Client: How can a small helical binder cover a site that mixes greasy helix faces with charged side chains? The target is the bacterial ribosomal processing cysteine protease Prp: MLEIRILDKKDAICVRAEGHTGYAEEGKDIVCAGVSALLQTLLMWLAEEYGDRLEVEKRKGFLQVTFPAEEKSRFVFSVFLKGLREIERIYSKHLDIKEVKNDV

The starting minibinder is: GRRRLSGLDEADRRALARNLLVAFRALQREAREDPGDAEARLRMARILRGVMRVVMPPPELEEVDRDFEEFEREIRRRIEAAERAQ

Consultant: It has to bury nonpolar surface without stranding charges. Here binder helix 1 lies against target T41, W45 and F80, while helix 2 runs from I30 past L38 and I87 to V79. All structures and binding outcomes here are computed, not measured. Each round makes swaps in the reference, the best binder so far.

Client: Would L to R at position 16, A to V at 40, R to V at 41 and V to E at 54 be a step backward?

Consultant: Yes, predicted binding worsens sharply, and no reliable pose emerges. Binder L16 rests on target W45 and F80, and binder V54 on target V79, so the swaps may push charges into greasy patches.

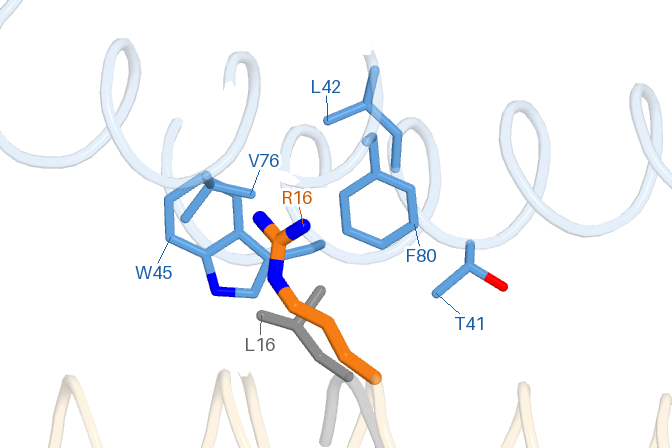
Binder L to R at position 16, overlaid on the earlier pose near target W45 and F80, with old side chains gray, new ones orange and target residues blue. Only one of the repeated predictions is pictured each time, with dashes for its possible hydrogen bonds; the discussion ignores those that don't recur across predictions.

Client: What is expected of G to E at position 36 and A to G at 40?

Consultant: Likely improved, and this becomes the reference. Binder position 36 has no steady contact either way, position 40 stops grazing target Y23, and binder M44 leaves target I30. These contacts don't explain the gain.

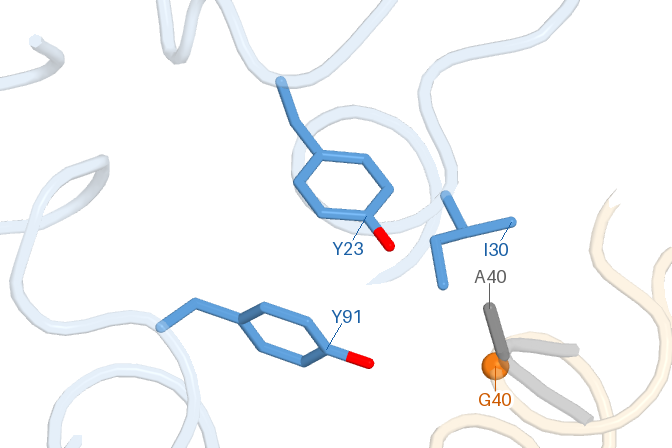
Binder A to G at position 40, beside target Y23, I30 and Y91.

Client: Are N to L at position 19, D to L at 37 and M to I at 44 likely to hurt?

Consultant: Yes, they likely hurt badly. Binder L37 gives up a hydrogen bond to target Y23 and leans on K28. Binder L19 shifts from target T41 toward W45, whose hold on binder D12 disappears, and binder I44 loses target Y91. The lost polar bonds may matter.

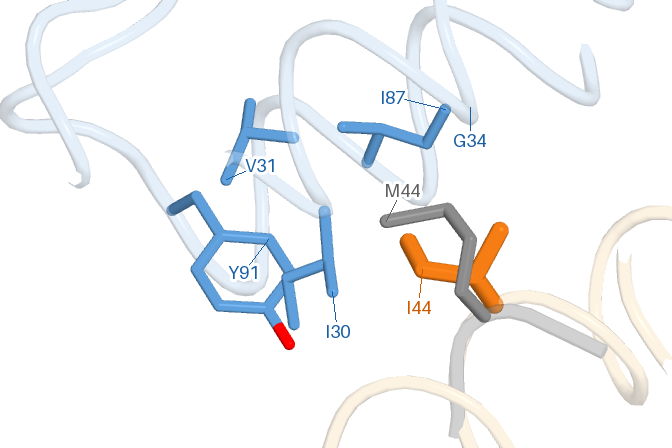
Binder M to I at position 44, near target G34, I87 and Y91.

Client: Would S to M at position 6 and L to H at 20 set the binder back?

Consultant: Yes, modelled binding worsens. Binder M6 gains packing on target F75, but H20 only grazes target T41, where leucine meets both T41 and F80. A polar ring probably fills that spot poorly.

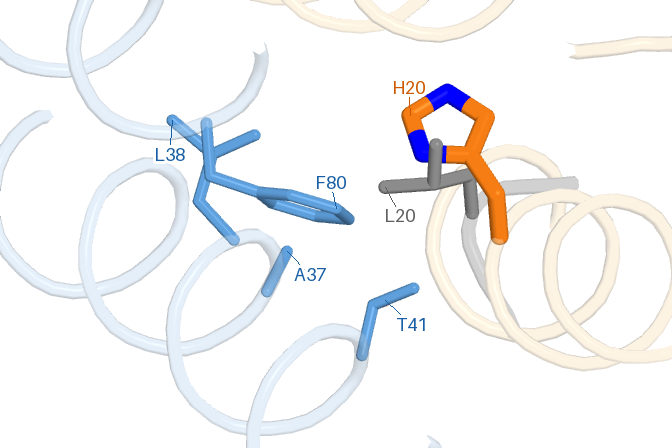
Binder L to H at position 20, near target T41 and F80.

Client: Give me the outlook for R to A at position 3, S to E at 6, N to L at 19 and A to L at 82.

Consultant: Likely impaired. Binder A3 and E6 merely brush target F75, and binder L82 makes no steady contact. Binder L19 again moves toward target W45 while binder D12 loses its hydrogen bond there, suggesting that the leucine disturbs this corner.

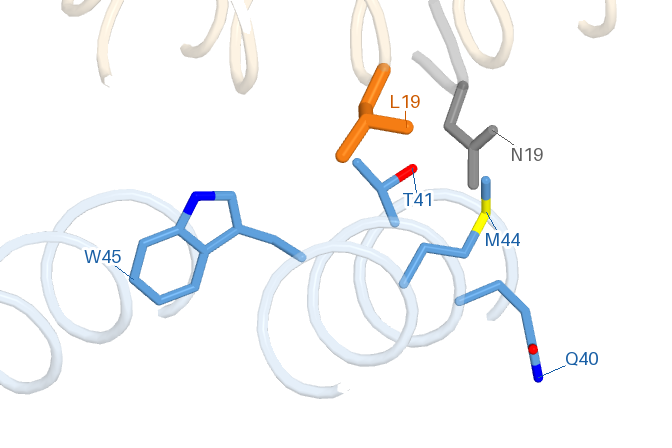
Binder N to L at position 19, near target T41, M44 and W45.

Client: Could R to M at position 43 and I to F at 47 harm the interaction?

Consultant: Yes, severely, by prediction, with no dependable pose. Methionine cannot reproduce binder R43's hydrogen bond to target Y91. Binder I47 lies against target G83, E86 and I87, where a rigid ring may not fit.

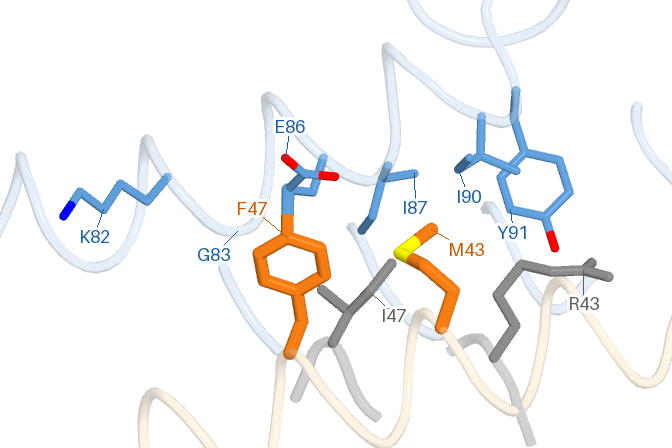
Binder I to F at position 47 and R to M at 43, near target G83, I87 and Y91.

Client: Would D to E at position 12, R to M at 41, R to W at 43 and I to V at 47 lose ground?

Consultant: Yes, a great deal in the model. Binder E12 keeps the salt bridge to target K72 but loses W45, and binder M41 still meets target I30. Binder W43 packs on target Y91 without the hydrogen bond, and the shorter V47 no longer reaches target E86. These losses plausibly add up.

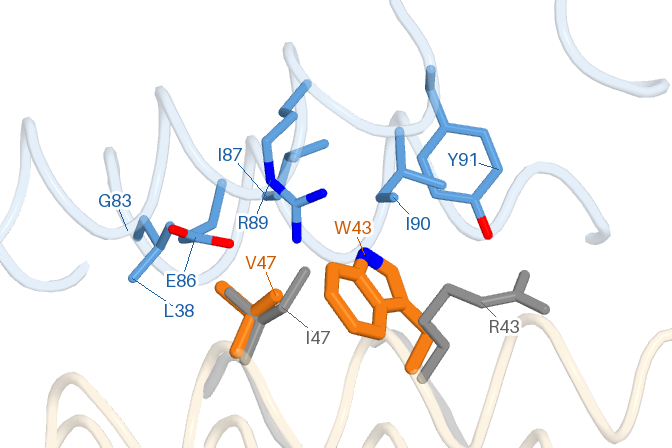
Binder I to V at position 47 and R to W at 43, near target E86, I90 and Y91.

Client: What is the forecast for V to R at position 22, D to L at 37 and M to I at 44?

Consultant: Likely far below the reference, with no settled pose. Binder V22 has no steady contact to lose. Leucine at 37 again removes the group that bonds to target Y23, a possible cause, though nothing isolates it.

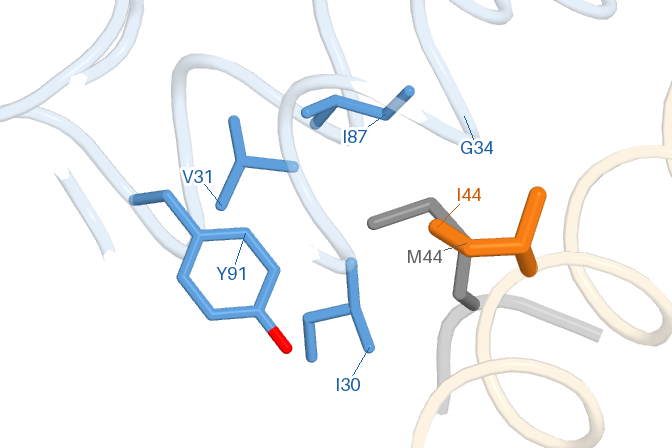
Binder M to I at position 44, beside target I30, I87 and Y91.

Client: Might L to D at position 16, D to E at 34, I to M at 47 and V to A at 51 hurt?

Consultant: Yes, heavy damage is predicted, and the pose is uncertain. Aspartate puts a charge where the binder covers target W45 and F80, while alanine shrinks the side chain resting on target L38. Both could undermine nonpolar packing.

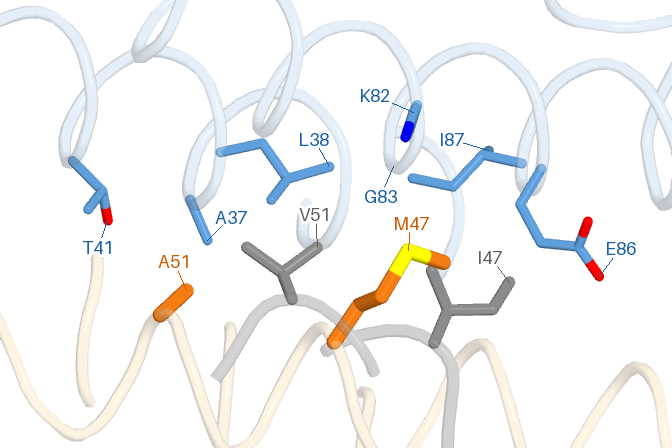
Binder I to M at position 47 and V to A at 51, near target L38, G83 and I87.

Client: Would L to Y at position 8, L to V at 16, R to L at 41 and I to Q at 47 be a step backward?

Consultant: Yes, a large predicted one, without a trustworthy pose. Binder L8 nestles among target K72, F75 and V76, perhaps too snugly for tyrosine. Valine shortens position 16, and glutamine brings polarity against target I87.

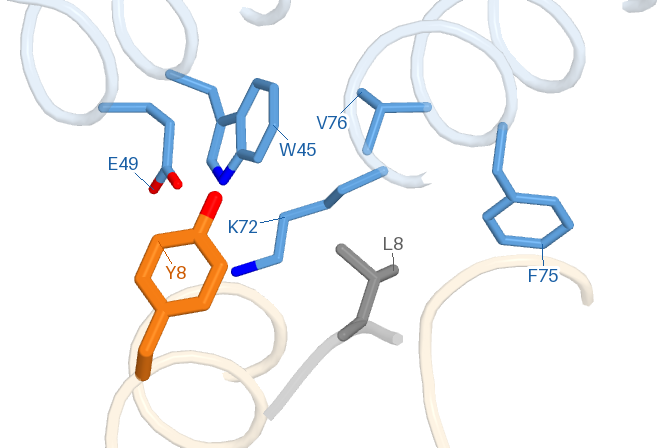
Binder L to Y at position 8, overlaid on the earlier pose near target K72, F75 and V76.

Client: How should L to Y at position 16, N to F at 19, D to V at 37 and V to L at 51 compare?

Consultant: Likely much worse, and the binder finds no clear placement. Two new rings may crowd the surface around target T41 and W45, and valine cannot hydrogen-bond to target Y23.

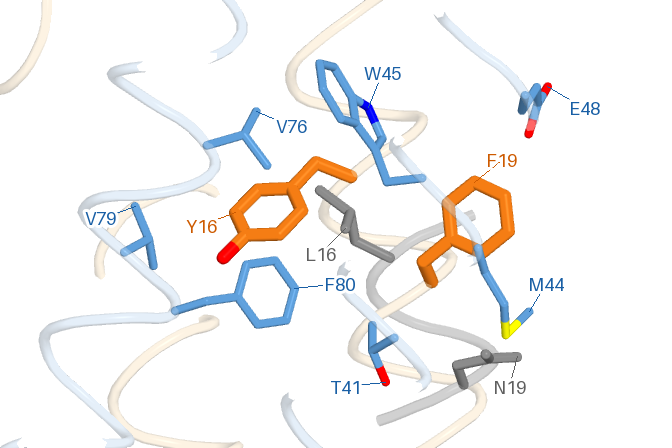
Binder L to Y at position 16 and N to F at 19, near target T41, W45 and F80.

Client: Are E to L at position 36, I to L at 47 and L to E at 48 likely to do harm?

Consultant: Yes, likely a lot, with no convincing pose. Binder L48 sits on target A37 and L38, which offer glutamate no charge partner. That seems a stronger suspect than the modest reshaping at 47.

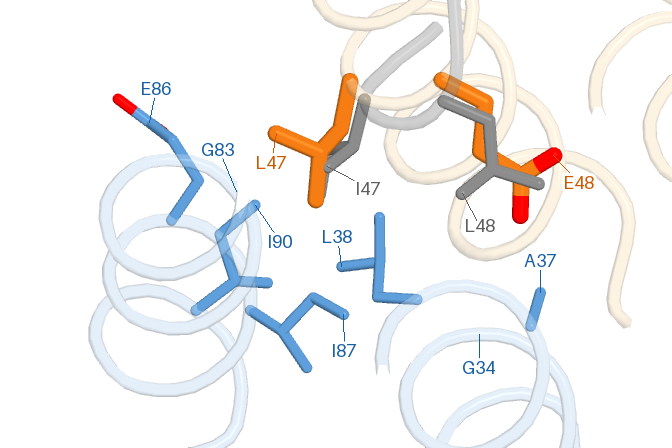
Binder I to L at position 47 and L to E at 48, overlaid on the earlier pose near target A37, L38 and I87.

Client: Would D to Q at position 12, A to R at 15 and L to M at 61 set things back?

Consultant: No, a predicted step forward, and the new reference. Binder D12 sits near the like charge of target E49. Neutral Q12 hydrogen-bonds to it instead, giving up target W45 and K72. Binder R15 forms a salt bridge with target E48, which alanine only grazes, while M61 has no steady contact. Better charge matching probably explains the gain.

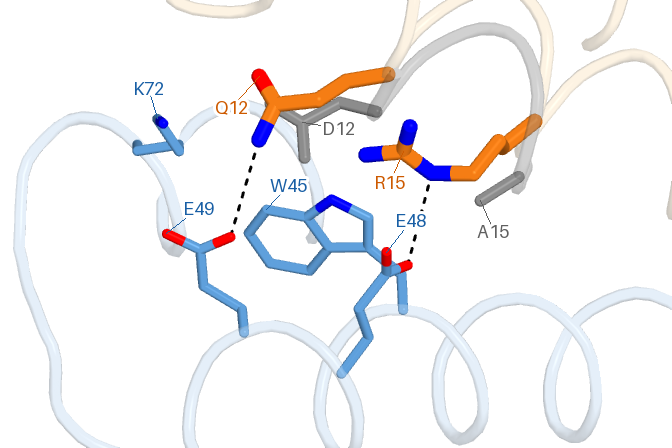
Binder D to Q at position 12 and A to R at 15, near target E48 and E49.

Client: What do you expect from N to E at position 19, D to Y at 37 and G to A at 40?

Consultant: Likely much impaired. Binder E19 keeps its packing but loses asparagine's hydrogen bond to target T41. Binder Y37 touches target Y23, A24 and K28 without the bond to Y23, and binder A40 only skims the surface. Added packing apparently doesn't repay the lost bonds.

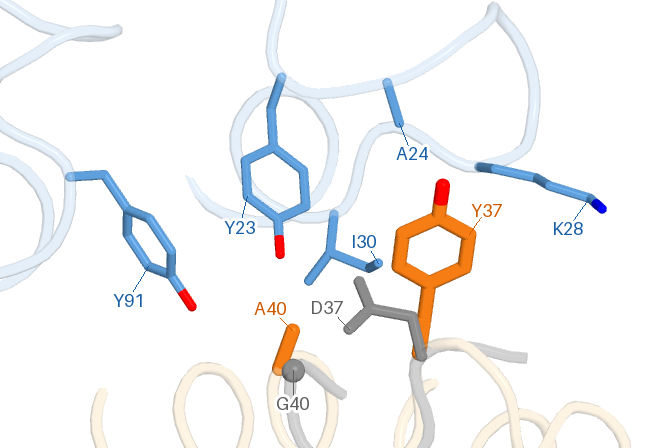
Binder D to Y at position 37 and G to A at 40, near target Y23, K28 and I30.

Client: Could S to K at position 6, N to L at 19, R to Y at 41 and M to I at 44 hurt?

Consultant: Yes, predicted binding falls steeply. Binder K6 loosens from target F75, and L19 loses target T41. Binder Y41 keeps target I30, but I44 retains only target I87, and binder D37's bond to target Y23 goes. Several anchors seem to slip together.

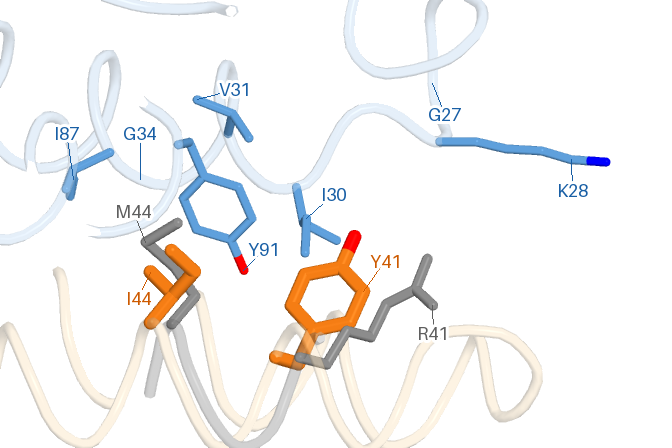
Binder M to I at position 44 and R to Y at 41, near target I30, I87 and Y91.

Client: Would L to M at position 20 and M to Q at 44 be a retreat?

Consultant: Yes, a large one in the model, with no reliable pose. Glutamine puts an amide where binder M44 covers target G34, I87 and Y91, and flexible methionine may fit target T41 and F80 less well than leucine.

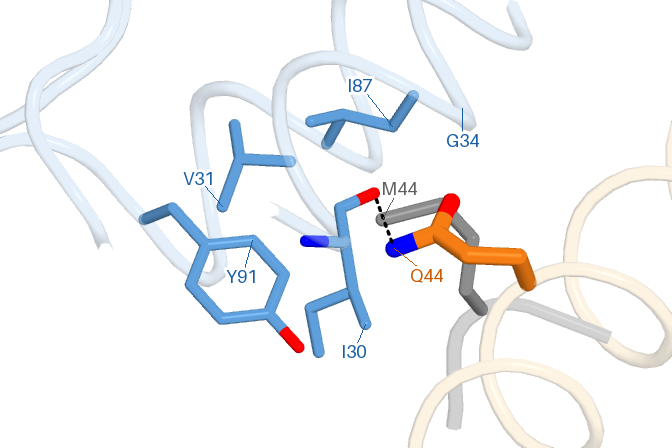
Binder M to Q at position 44, near target G34, I87 and Y91.

Client: What is the outlook for R to N at position 43 and V to I at 51?

Consultant: Likely impaired. Binder I51 adds target V79 and G83 to its L38 contact. Binder N43 still hydrogen-bonds to target Y91 but leaves I90, so arginine's long stem may matter too.

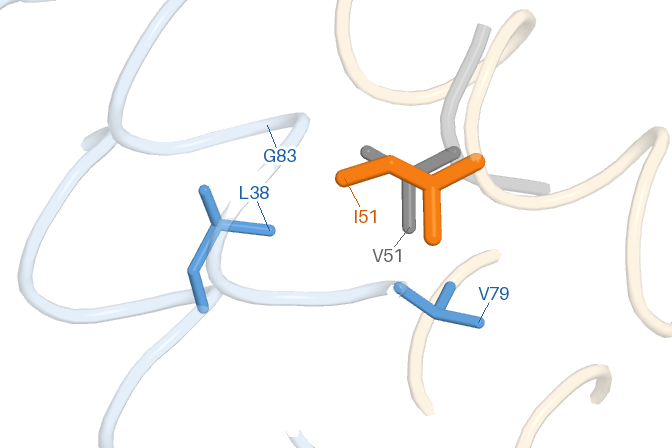
Binder V to I at position 51, near target L38, V79 and G83.

Client: Are G to V at position 7, M to I at 44, P to T at 57 and A to E at 81 likely to hurt?

Consultant: No, they should help, by prediction, and they are kept. Binder V7 packs on target E71 and K72, where glycine hardly reaches. Binder I44 trades target G34 and Y91 for I30, keeping I87, while binder T57 and E81 make no steady contact. Elsewhere, binder D34 pairs with target K28. Since I44 also appears in poor variants, its companions probably matter, and no single swap earns the credit.

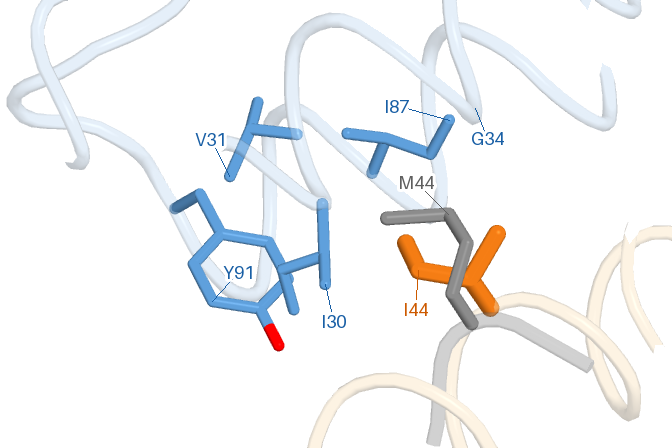
Binder M to I at position 44, with target I30, G34 and I87.

Client: Which design comes out best?

Consultant: That one, carrying the swaps from rounds 2, 13 and 18. It has a confidently modelled interface and far better predicted binding than the start: GRRRLSVLDEAQRRRLARNLLVAFRALQREAREDPEDAEGRLRIARILRGVMRVVMTPPEMEEVDRDFEEFEREIRRRIEEAERAQ

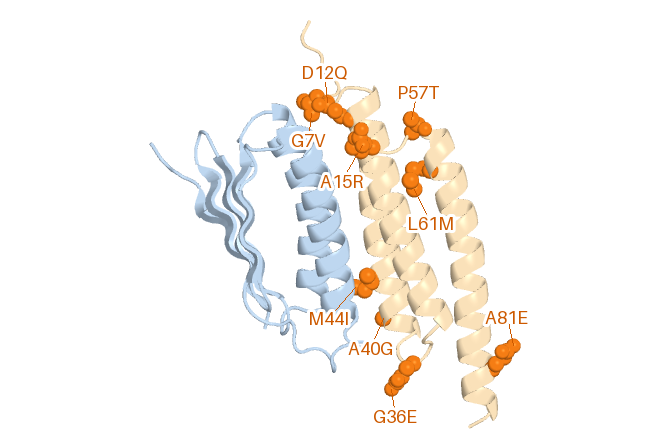
The final complex, with the target pale blue, the binder pale orange and side chains that differ from the start as orange spheres.

Client: So what does this target want?

Consultant: The predictions favor a nonpolar core of medium-sized side chains. Binder leucines 8, 16 and 20 cover the target's W45, F75 and F80 patch. Binder I44, I47 and L48 meet target I30, I87 and L38, and valines 51, 54 and 55 gather on target V79.

At the rim, they favor matched polar groups: neutral Q12 by target E49, R15 by target E48, R43 on target I90 and Y91, and acidic D34 and E36 by target K28. Binder N19 and D37 look worth keeping too.

They argue against charges, polar groups or bulky rings in the core, and against trading hydrogen bonds for extra bulk. Because the swaps come in groups, each single-position preference remains an inference.